Fitting a nanobody to FliT

A proline set within a helix, with an aspartate on one side and nonpolar residues on the other, marks this site on the flagellar protein FliT from Microvirga. The binder is a nanobody, and each variant makes one substitution in the working design, meaning the best design so far. All structures and binding effects here are predicted; none is measured.

The target sequence: MTETTFENAVDEMLGRLDPIMLVIQQGGGEAALYSLQQQLIELMGLIERNPGIEAATGDLYAAAEALVIDRAASLQPMARKLRLLVEAHQRFRNQLSAARPLKPGHKGVWLHGNLRFAA

The starting nanobody: QVQLQESGGGLVQAGDSLRLSCTTSGSISSSDVLGWFRQAPGEEREFGASIYGRDQTYYADSVKGRFTISRDNAKNTVYLQMNSLKAEDTAVYYCAAFVKKSRWSPLYDAYWGQGTQVTVSS

Computed backbone of the complex, before any changes:
Amino acid sequence: MTETTFENAVDEMLGRLDPIMLVIQQGGGEAALYSLQQQLIELMGLIERNPGIEAATGDLYAAAEALVIDRAASLQPMARKLRLLVEAHQRFRNQLSAARPLKPGHKGVWLHGNLRFAA
Amino acid sequence: QVQLQESGGGLVQAGDSLRLSCTTSGSISSSDVLGWFRQAPGEEREFGASIYGRDQTYYADSVKGRFTISRDNAKNTVYLQMNSLKAEDTAVYYCAAFVKKSRWSPLYDAYWGQGTQVTVSS
């Protein structure tokens, strides 16, 4: 994969991810969380394994999951969890700036919480 | 700046259908998210439905299968088709536009309409 082709694919996937993140922030439920998971799995399938990106991806999903679950249960104010989600999203995007393409034929399994992927 | 105006609210019976419209003014792009929220008396505003692009839609569980969000870009209008209405759907319905601050940013500016009342009697 050329550098320009890889950058375009990542940009397109971020373009699909950003509206899902917005919906989760605005009160979206399990369907939006499922879509986030699927987009993160697909994106991680394009990149070379990197512990920083793996950690940031897991933290992002965990923050989104915590917000959606607690909101569905109507148990407490969500402002702190919303701030944590926004911060996790920013850290994820920052880590992605150092991403490298996954080599052809190489596969990896990234595990953090409920996330799993293969390239 | 984006301005939003809802219409189509009213008083209906349980089981009825109603279609809300929201006309947008100002620039709305394919990168922006449009949505419908609702607020019942004494409650916080809650998510109802959203649309991104042509058909990337999400719904609150309480309305899924009964409500359909759609848009007509030529008319700068977003719709909420509400079927099988229930008393618990009684609320002020707000149209919202979430405009991306830039194509590289995950951040959005939110714009809200004034709301339209929907009342569903049993």
């Amino acid at each position: 994969m050329t550098e320009t082709t890889f950058e375009n694919a990542v940009d397109e996937m971020l373009g699909r991810l950003d509206p899902i993140m917005l919906v989760i922030q605005q009160g979206g439920g399990e369907a939006a969380l499922y879509s986030l998971q699927q987009q993160l799995i697909e994106l991680m399938g394009l990149i070379e394994r990197n512990p920083g990106i793996e950690a940031a991806t897991g933290d992002l999903y965990a923050a989104a999951e915590a917000l959606v679950i607690d909101r569905a249960a109507s148990l407490q104010p969500m402002a702190r969890k919303l701030r944590l989600l926004v911060e996790a999203h920013q850290r994820f995007r920052n880590q992605l700036s150092a991403a490298r393409p996954l080599k052809p034929g190489h596969k990896g399994v990234w595990l953090h919480g409920n996330l799993r992927f293969a390239a | 700046q984006v301005q939003l105006q809802e219409s189509g609210g009213g008083l209906v019976q349980a089981g009825d259908s109603l279609r809300l419209s929201c006309t947008t003014s100002g620039s709305i792009s394919s990168s922006d998210v449009l949505g419908w929220f609702r607020q019942a008396p004494g409650e916080e505003r809650e998510f109802g439905a959203s649309i991104y692009g042509r058909d990337q839609t999400y719904y609150a569980d309480s309305v899924k299968g009964r409500f359909t969000i759609s848009r007509d870009n030529a008319k700068n209008t977003v719709y909420l088709q509400m079927n099988s209405l229930k008393a618990e759907d009684t609320a002020v319905y707000y149209c919202a536009a979430f405009v991306k601050k830039s194509r590289w940013s995950p951040l959005y500016d939110a714009y809200w309409g004034q709301g339209t009342q929907v009342t569903v009697s049993s």

Numbering runs sequentially along each chain, without an antibody scheme. The nanobody's three binding loops, CDR1 to CDR3, gather around that target proline, P19, while its framework meets the target's Q26, G27 and G28.

The binder's Y52, in CDR2, rests against the target's P19. Would a Y52S variant lose grip?

Result: Yes, its predicted grip loosens greatly. No reliable bound arrangement emerges, probably because serine is too small and polar to cover the proline ring.

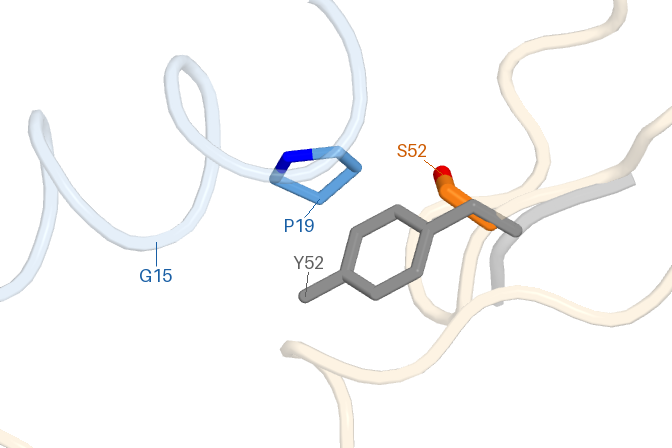
Y52S beside target G15 and P19, with the old side chain gray, the new one orange and target residues blue. The close-ups each come from a single predicted structure, whose polar contacts are dashed; the text goes by what most predictions agree on, which may be fewer bonds.

In CDR3, the binder's Y108 lies against the target's D18 and L22. Does Y108R leave binding increased, decreased or unchanged?

Result: Sharply decreased in the prediction, with no convincing complex. Arginine could in principle pair with aspartate, but that apparently cannot replace the fit of tyrosine.

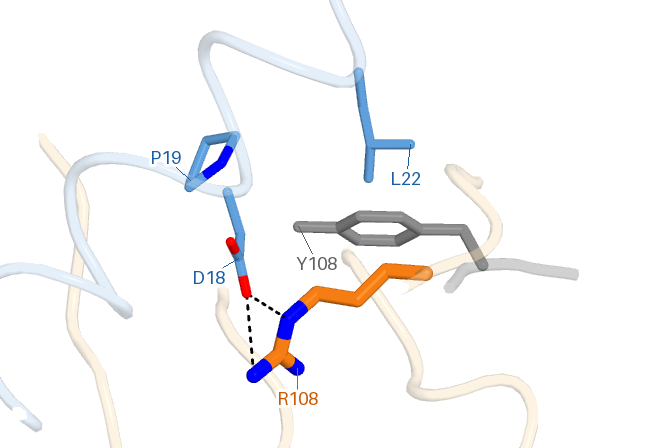
Y108R with target D18, P19 and L22.

The binder's K100, also in CDR3, forms a salt bridge with the target's D18. With K100N, is binding tightened or loosened?

Result: Much loosened, by the look of the model, which cannot place the nanobody with confidence. Asparagine is shorter and neutral, so losing the charge pair is the likely cause.

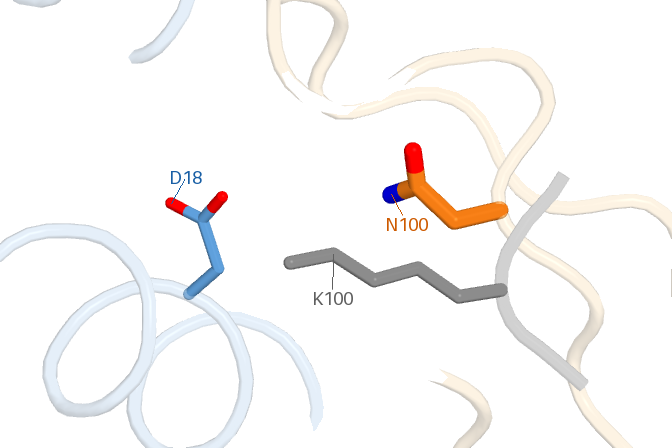
K100N with target D18.

F98 in the binder's CDR3 presses on the target's L22 and Q26. Would F98V weaken the hold?

Result: Yes, the predicted hold is far weaker, and no dependable binding position remains. Valine is still nonpolar but probably lacks the ring's reach.

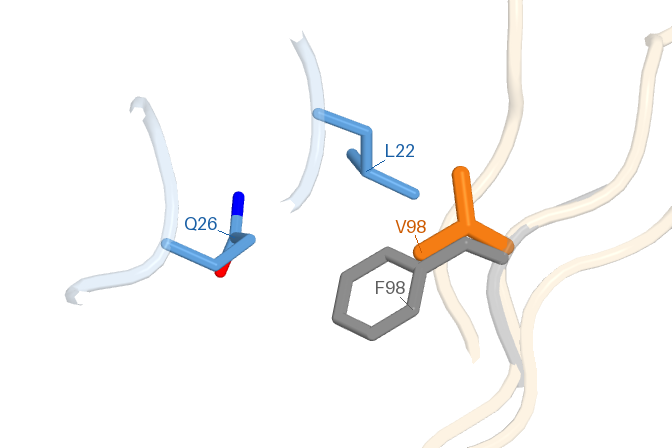
F98V overlaid on the earlier design's pose, with target L22 and Q26.

The binder's W104, in CDR3, only grazes the target's R93. Does W104Y raise binding, lower it or leave it alone?

Result: Predicted binding rises, and W104Y joins the working design. The tyrosine brushes the target's D11 as well as R93. A smaller ring with a hydroxyl may suit these charged neighbours, though such light contacts explain little.

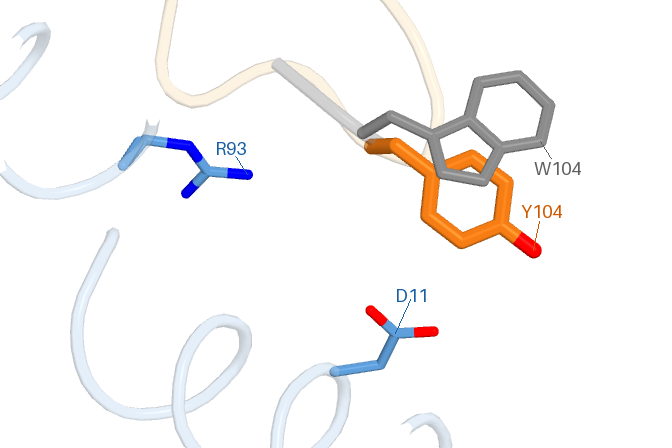
W104Y with target D11 and R93.

The binder's Y58, in CDR2, nestles against the target's V23, A31, A32 and S35, and hydrogen bonds to that serine. Does Y58F tighten or loosen binding?

Result: It loosens the modelled binding. Phenylalanine keeps the same packing partners but has no hydroxyl, which points to the missing hydrogen bond as the cost.

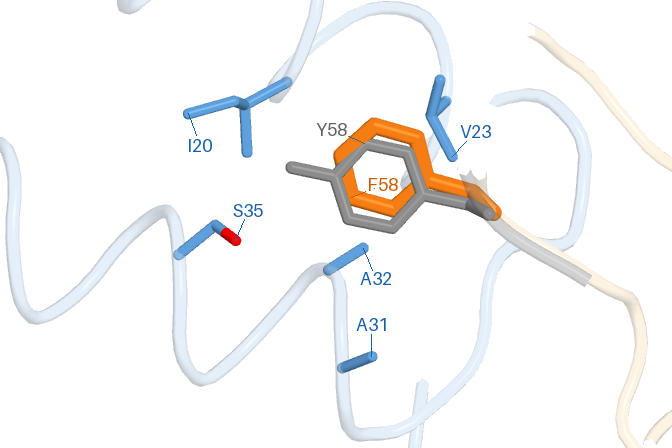
Y58F with target V23, A31, A32 and S35.

In the working design, P106 of CDR3 sits against the target's H89 and R93. Would a P106G variant lose grip?

Result: Yes, its computed grip loosens. Glycine only skims the target's D18, H89 and R93, and the binder's K100 now lies near the like charge of R93. Lost packing and a floppier loop may both contribute.

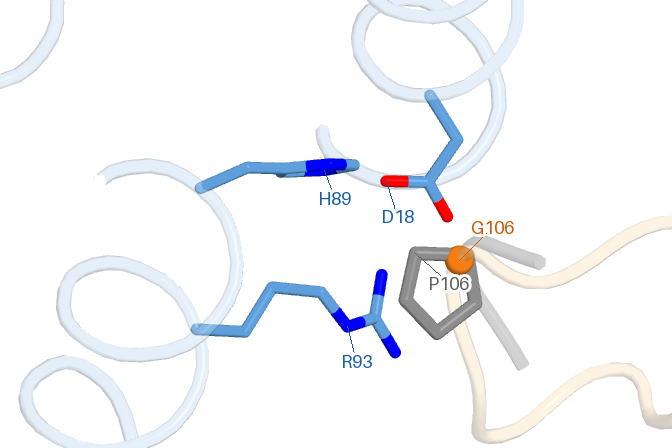
P106G with target D18, H89 and R93.

P106L puts leucine in place of the same proline, next to the target's H89 and R93. Is binding increased, decreased or unchanged?

Result: Greatly decreased, as modelled. Leucine touches the target's H89 and Q90, and contacts shift elsewhere. Binder F47 gains target V23, binder Y52 gains target G15, and binder Q56 hydrogen bonds to the backbone of target R16. Meanwhile, binder Y58 loses target A31 and its bond to S35, and binder Y108 loses target D18. The larger side chain seems to nudge the whole nanobody out of its seat.

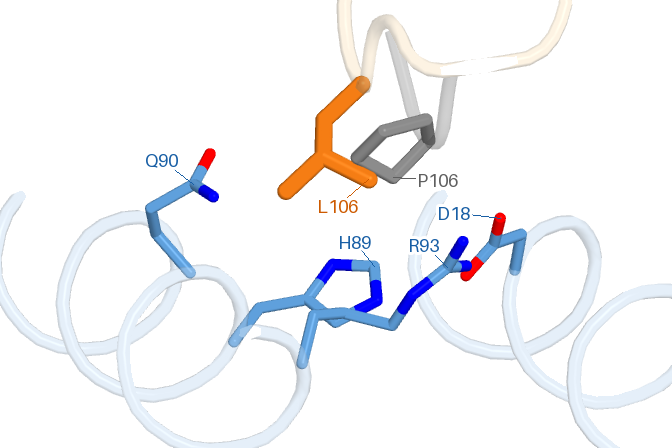
P106L with target H89, Q90 and R93.

Y108F removes the hydroxyl from the binder tyrosine that lies on the target's D18 and L22. Is binding tightened or loosened?

Result: Loosened a great deal, the prediction says. Phenylalanine still meets the target's D18 and L22 and adds P19, so the contacts do not explain the drop. The hydroxyl appears to matter even without an identified bonding partner on the target.

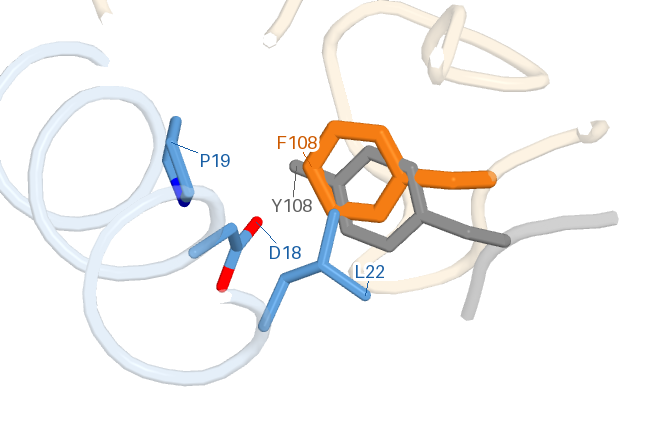
Y108F with target D18, P19 and L22.

The binder's A110, in CDR3, makes no lasting contact with FliT. Would A110D cost any grip?

Result: No, predicted grip stays about the same. Aspartate makes no lasting contact either, which probably explains the indifference. The working design keeps alanine.

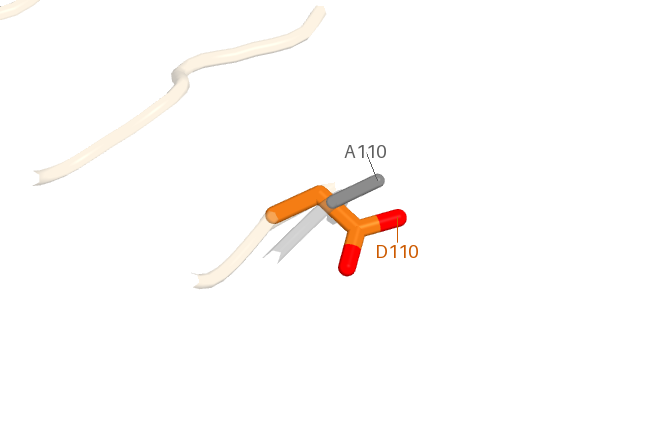
A110D, with no target residue close enough to draw.

Y58M puts a flexible chain where the binder's ring meets the target's V23, A31, A32 and S35. Does binding go up, go down or hold steady?

Result: Computed binding goes far down. Methionine touches the target's I20, V23 and A32, and binder F47 also reaches V23, but the contacts with target A31 and S35 disappear. Giving up both ring and hydroxyl seems costlier than giving up the hydroxyl alone.

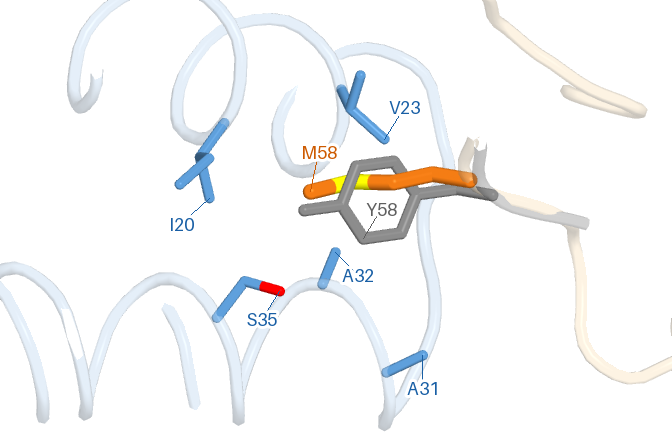
Y58M with target I20, V23, A31, A32 and S35.

K100R swaps the binder lysine that pairs with the target's D18 for another positive residue. Is binding tighter or looser?

Result: Looser, by the look of the model. Arginine keeps the salt bridge and hydrogen bonds to the backbone of target G15. Binder F47 and Y58 gain target V23 and I20 respectively, while binder Y108 loses D18. The bulkier charged group may disturb the local fit, though the contacts give no clear reason.

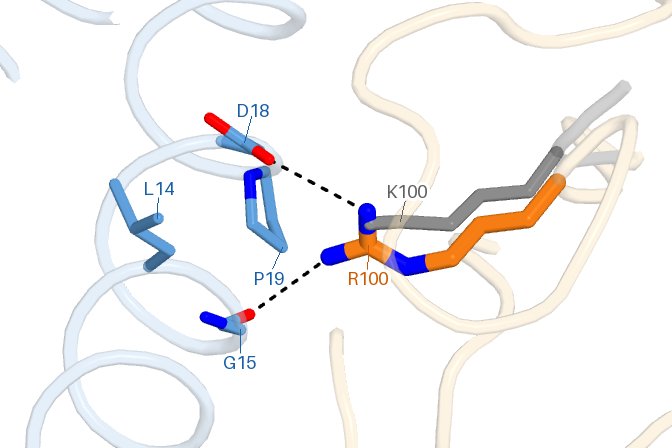
K100R with target G15 and D18.

Y108I replaces the binder's ring on target D18 and L22 with a branched nonpolar side chain. Would this variant lose grip?

Result: Yes, a large loss is predicted, with no trustworthy bound structure. Nonpolar character alone is apparently not enough here.

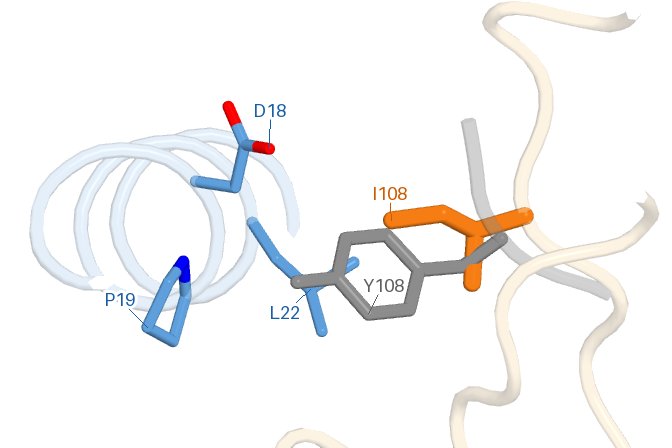
Y108I overlaid on the earlier design's pose, with target D18, P19 and L22.

Y58R brings arginine to the binder position that touches target V23, A31, A32 and S35. Is binding increased, decreased or unchanged?

Result: Steeply decreased in the model, and the nanobody finds no settled position. This uncharged, largely nonpolar patch probably offers little to compensate for burying a charge.

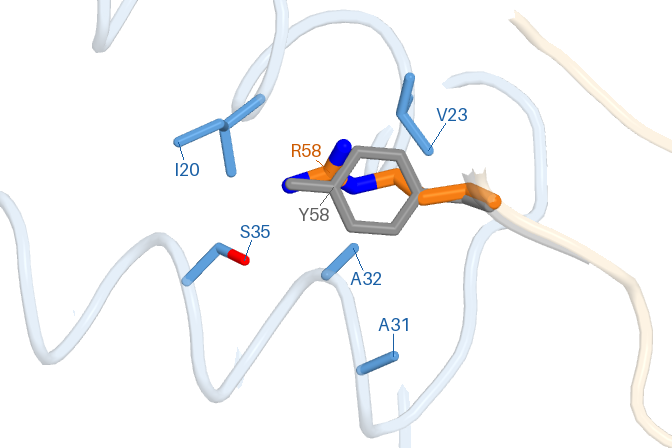
Y58R overlaid on the earlier design's pose, with target V23, A31, A32 and S35.

P106R exchanges the binder proline beside target H89 and R93 for arginine. Does binding tighten or loosen?

Result: Predicted binding loosens drastically, leaving no credible complex. A long positive side chain may be both crowded here and repelled by the target's R93.

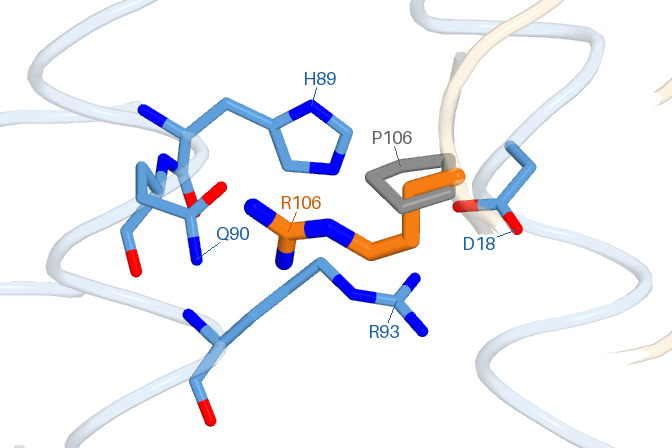
P106R overlaid on the earlier design's pose, with target H89, Q90 and R93.

Y108L places leucine where the binder's tyrosine meets target D18 and L22. Would the hold weaken?

Result: Yes, the expected hold is far weaker, and the bound position is uncertain. Alongside the arginine, phenylalanine and isoleucine variants, this suggests that the position needs ring and hydroxyl together.

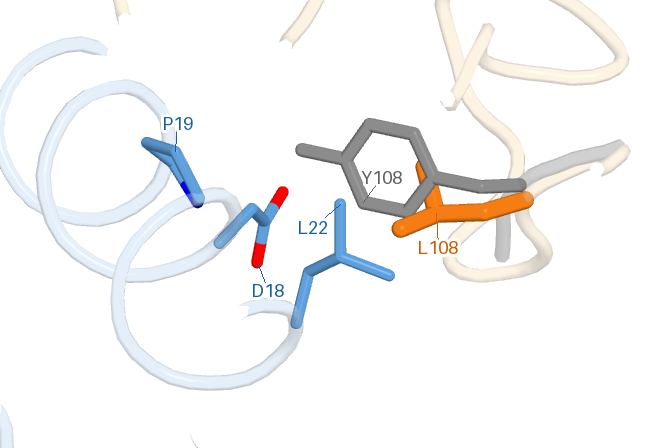
Y108L overlaid on the earlier design's pose, with target D18, P19 and L22.

Y52I trades the binder tyrosine resting on target P19 for isoleucine. Is binding increased, decreased or unchanged?

Result: Increased in the prediction, and Y52I joins the working design. Isoleucine keeps the target's P19 and adds I20 and V23, although binder Y108 slips off target D18. Unlike serine, a branched hydrocarbon seems well matched to this nonpolar stretch of helix.

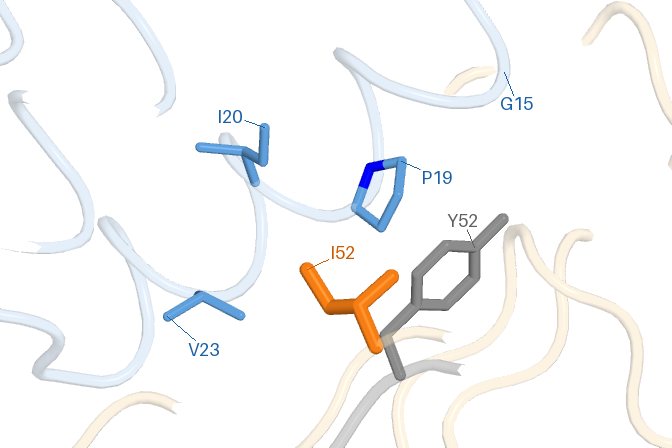
Y52I with target P19, I20 and V23.

The best design overall is Y52I+W104Y, predicted to bind far better than the starting nanobody.

Its sequence: QVQLQESGGGLVQAGDSLRLSCTTSGSISSSDVLGWFRQAPGEEREFGASIIGRDQTYYADSVKGRFTISRDNAKNTVYLQMNSLKAEDTAVYYCAAFVKKSRYSPLYDAYWGQGTQVTVSS

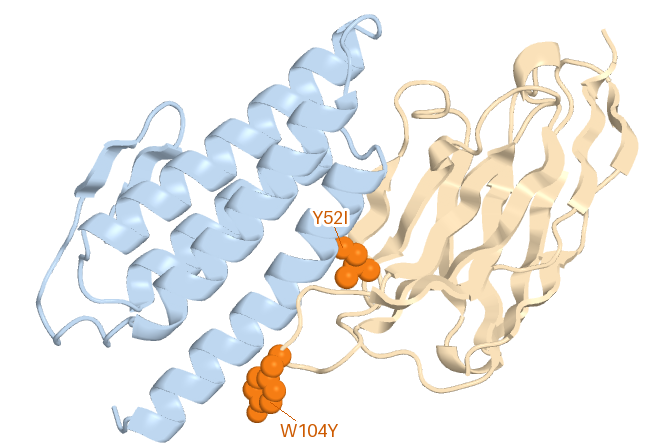
The final complex, with the target pale blue, the binder pale orange and the Y52I+W104Y side chains as orange spheres.

The predictions favor a binder that covers the target's nonpolar P19, I20, L22 and V23 with closely fitting side chains. Isoleucine serves best of those tried at binder position 52, and phenylalanine is preferred to valine at 98. Binder V33 also covers this patch, F37 and F47 meet target Q26, and S31 hydrogen bonds to the backbone of target G15, though these positions go untested.

Around that patch, the predictions favor tyrosine at binder position 58, for its packing and its bond to target S35, and at 108, against target L22. They favor lysine at 100 opposite target D18, and compact proline at 106 beside target R93. Tyrosine is preferred to tryptophan at 104, where in the final complex it rests on target D11 and makes a backbone hydrogen bond with R93.

What the predictions disfavor in the binder is a small polar residue at 52, loss of the charge at 100, arginine at 58, 106 or 108, and either added bulk or added flexibility at 106. Even conservative substitutions such as Y58F, Y108F and K100R weaken modelled binding, so keeping or adding contacts does not guarantee a better fit.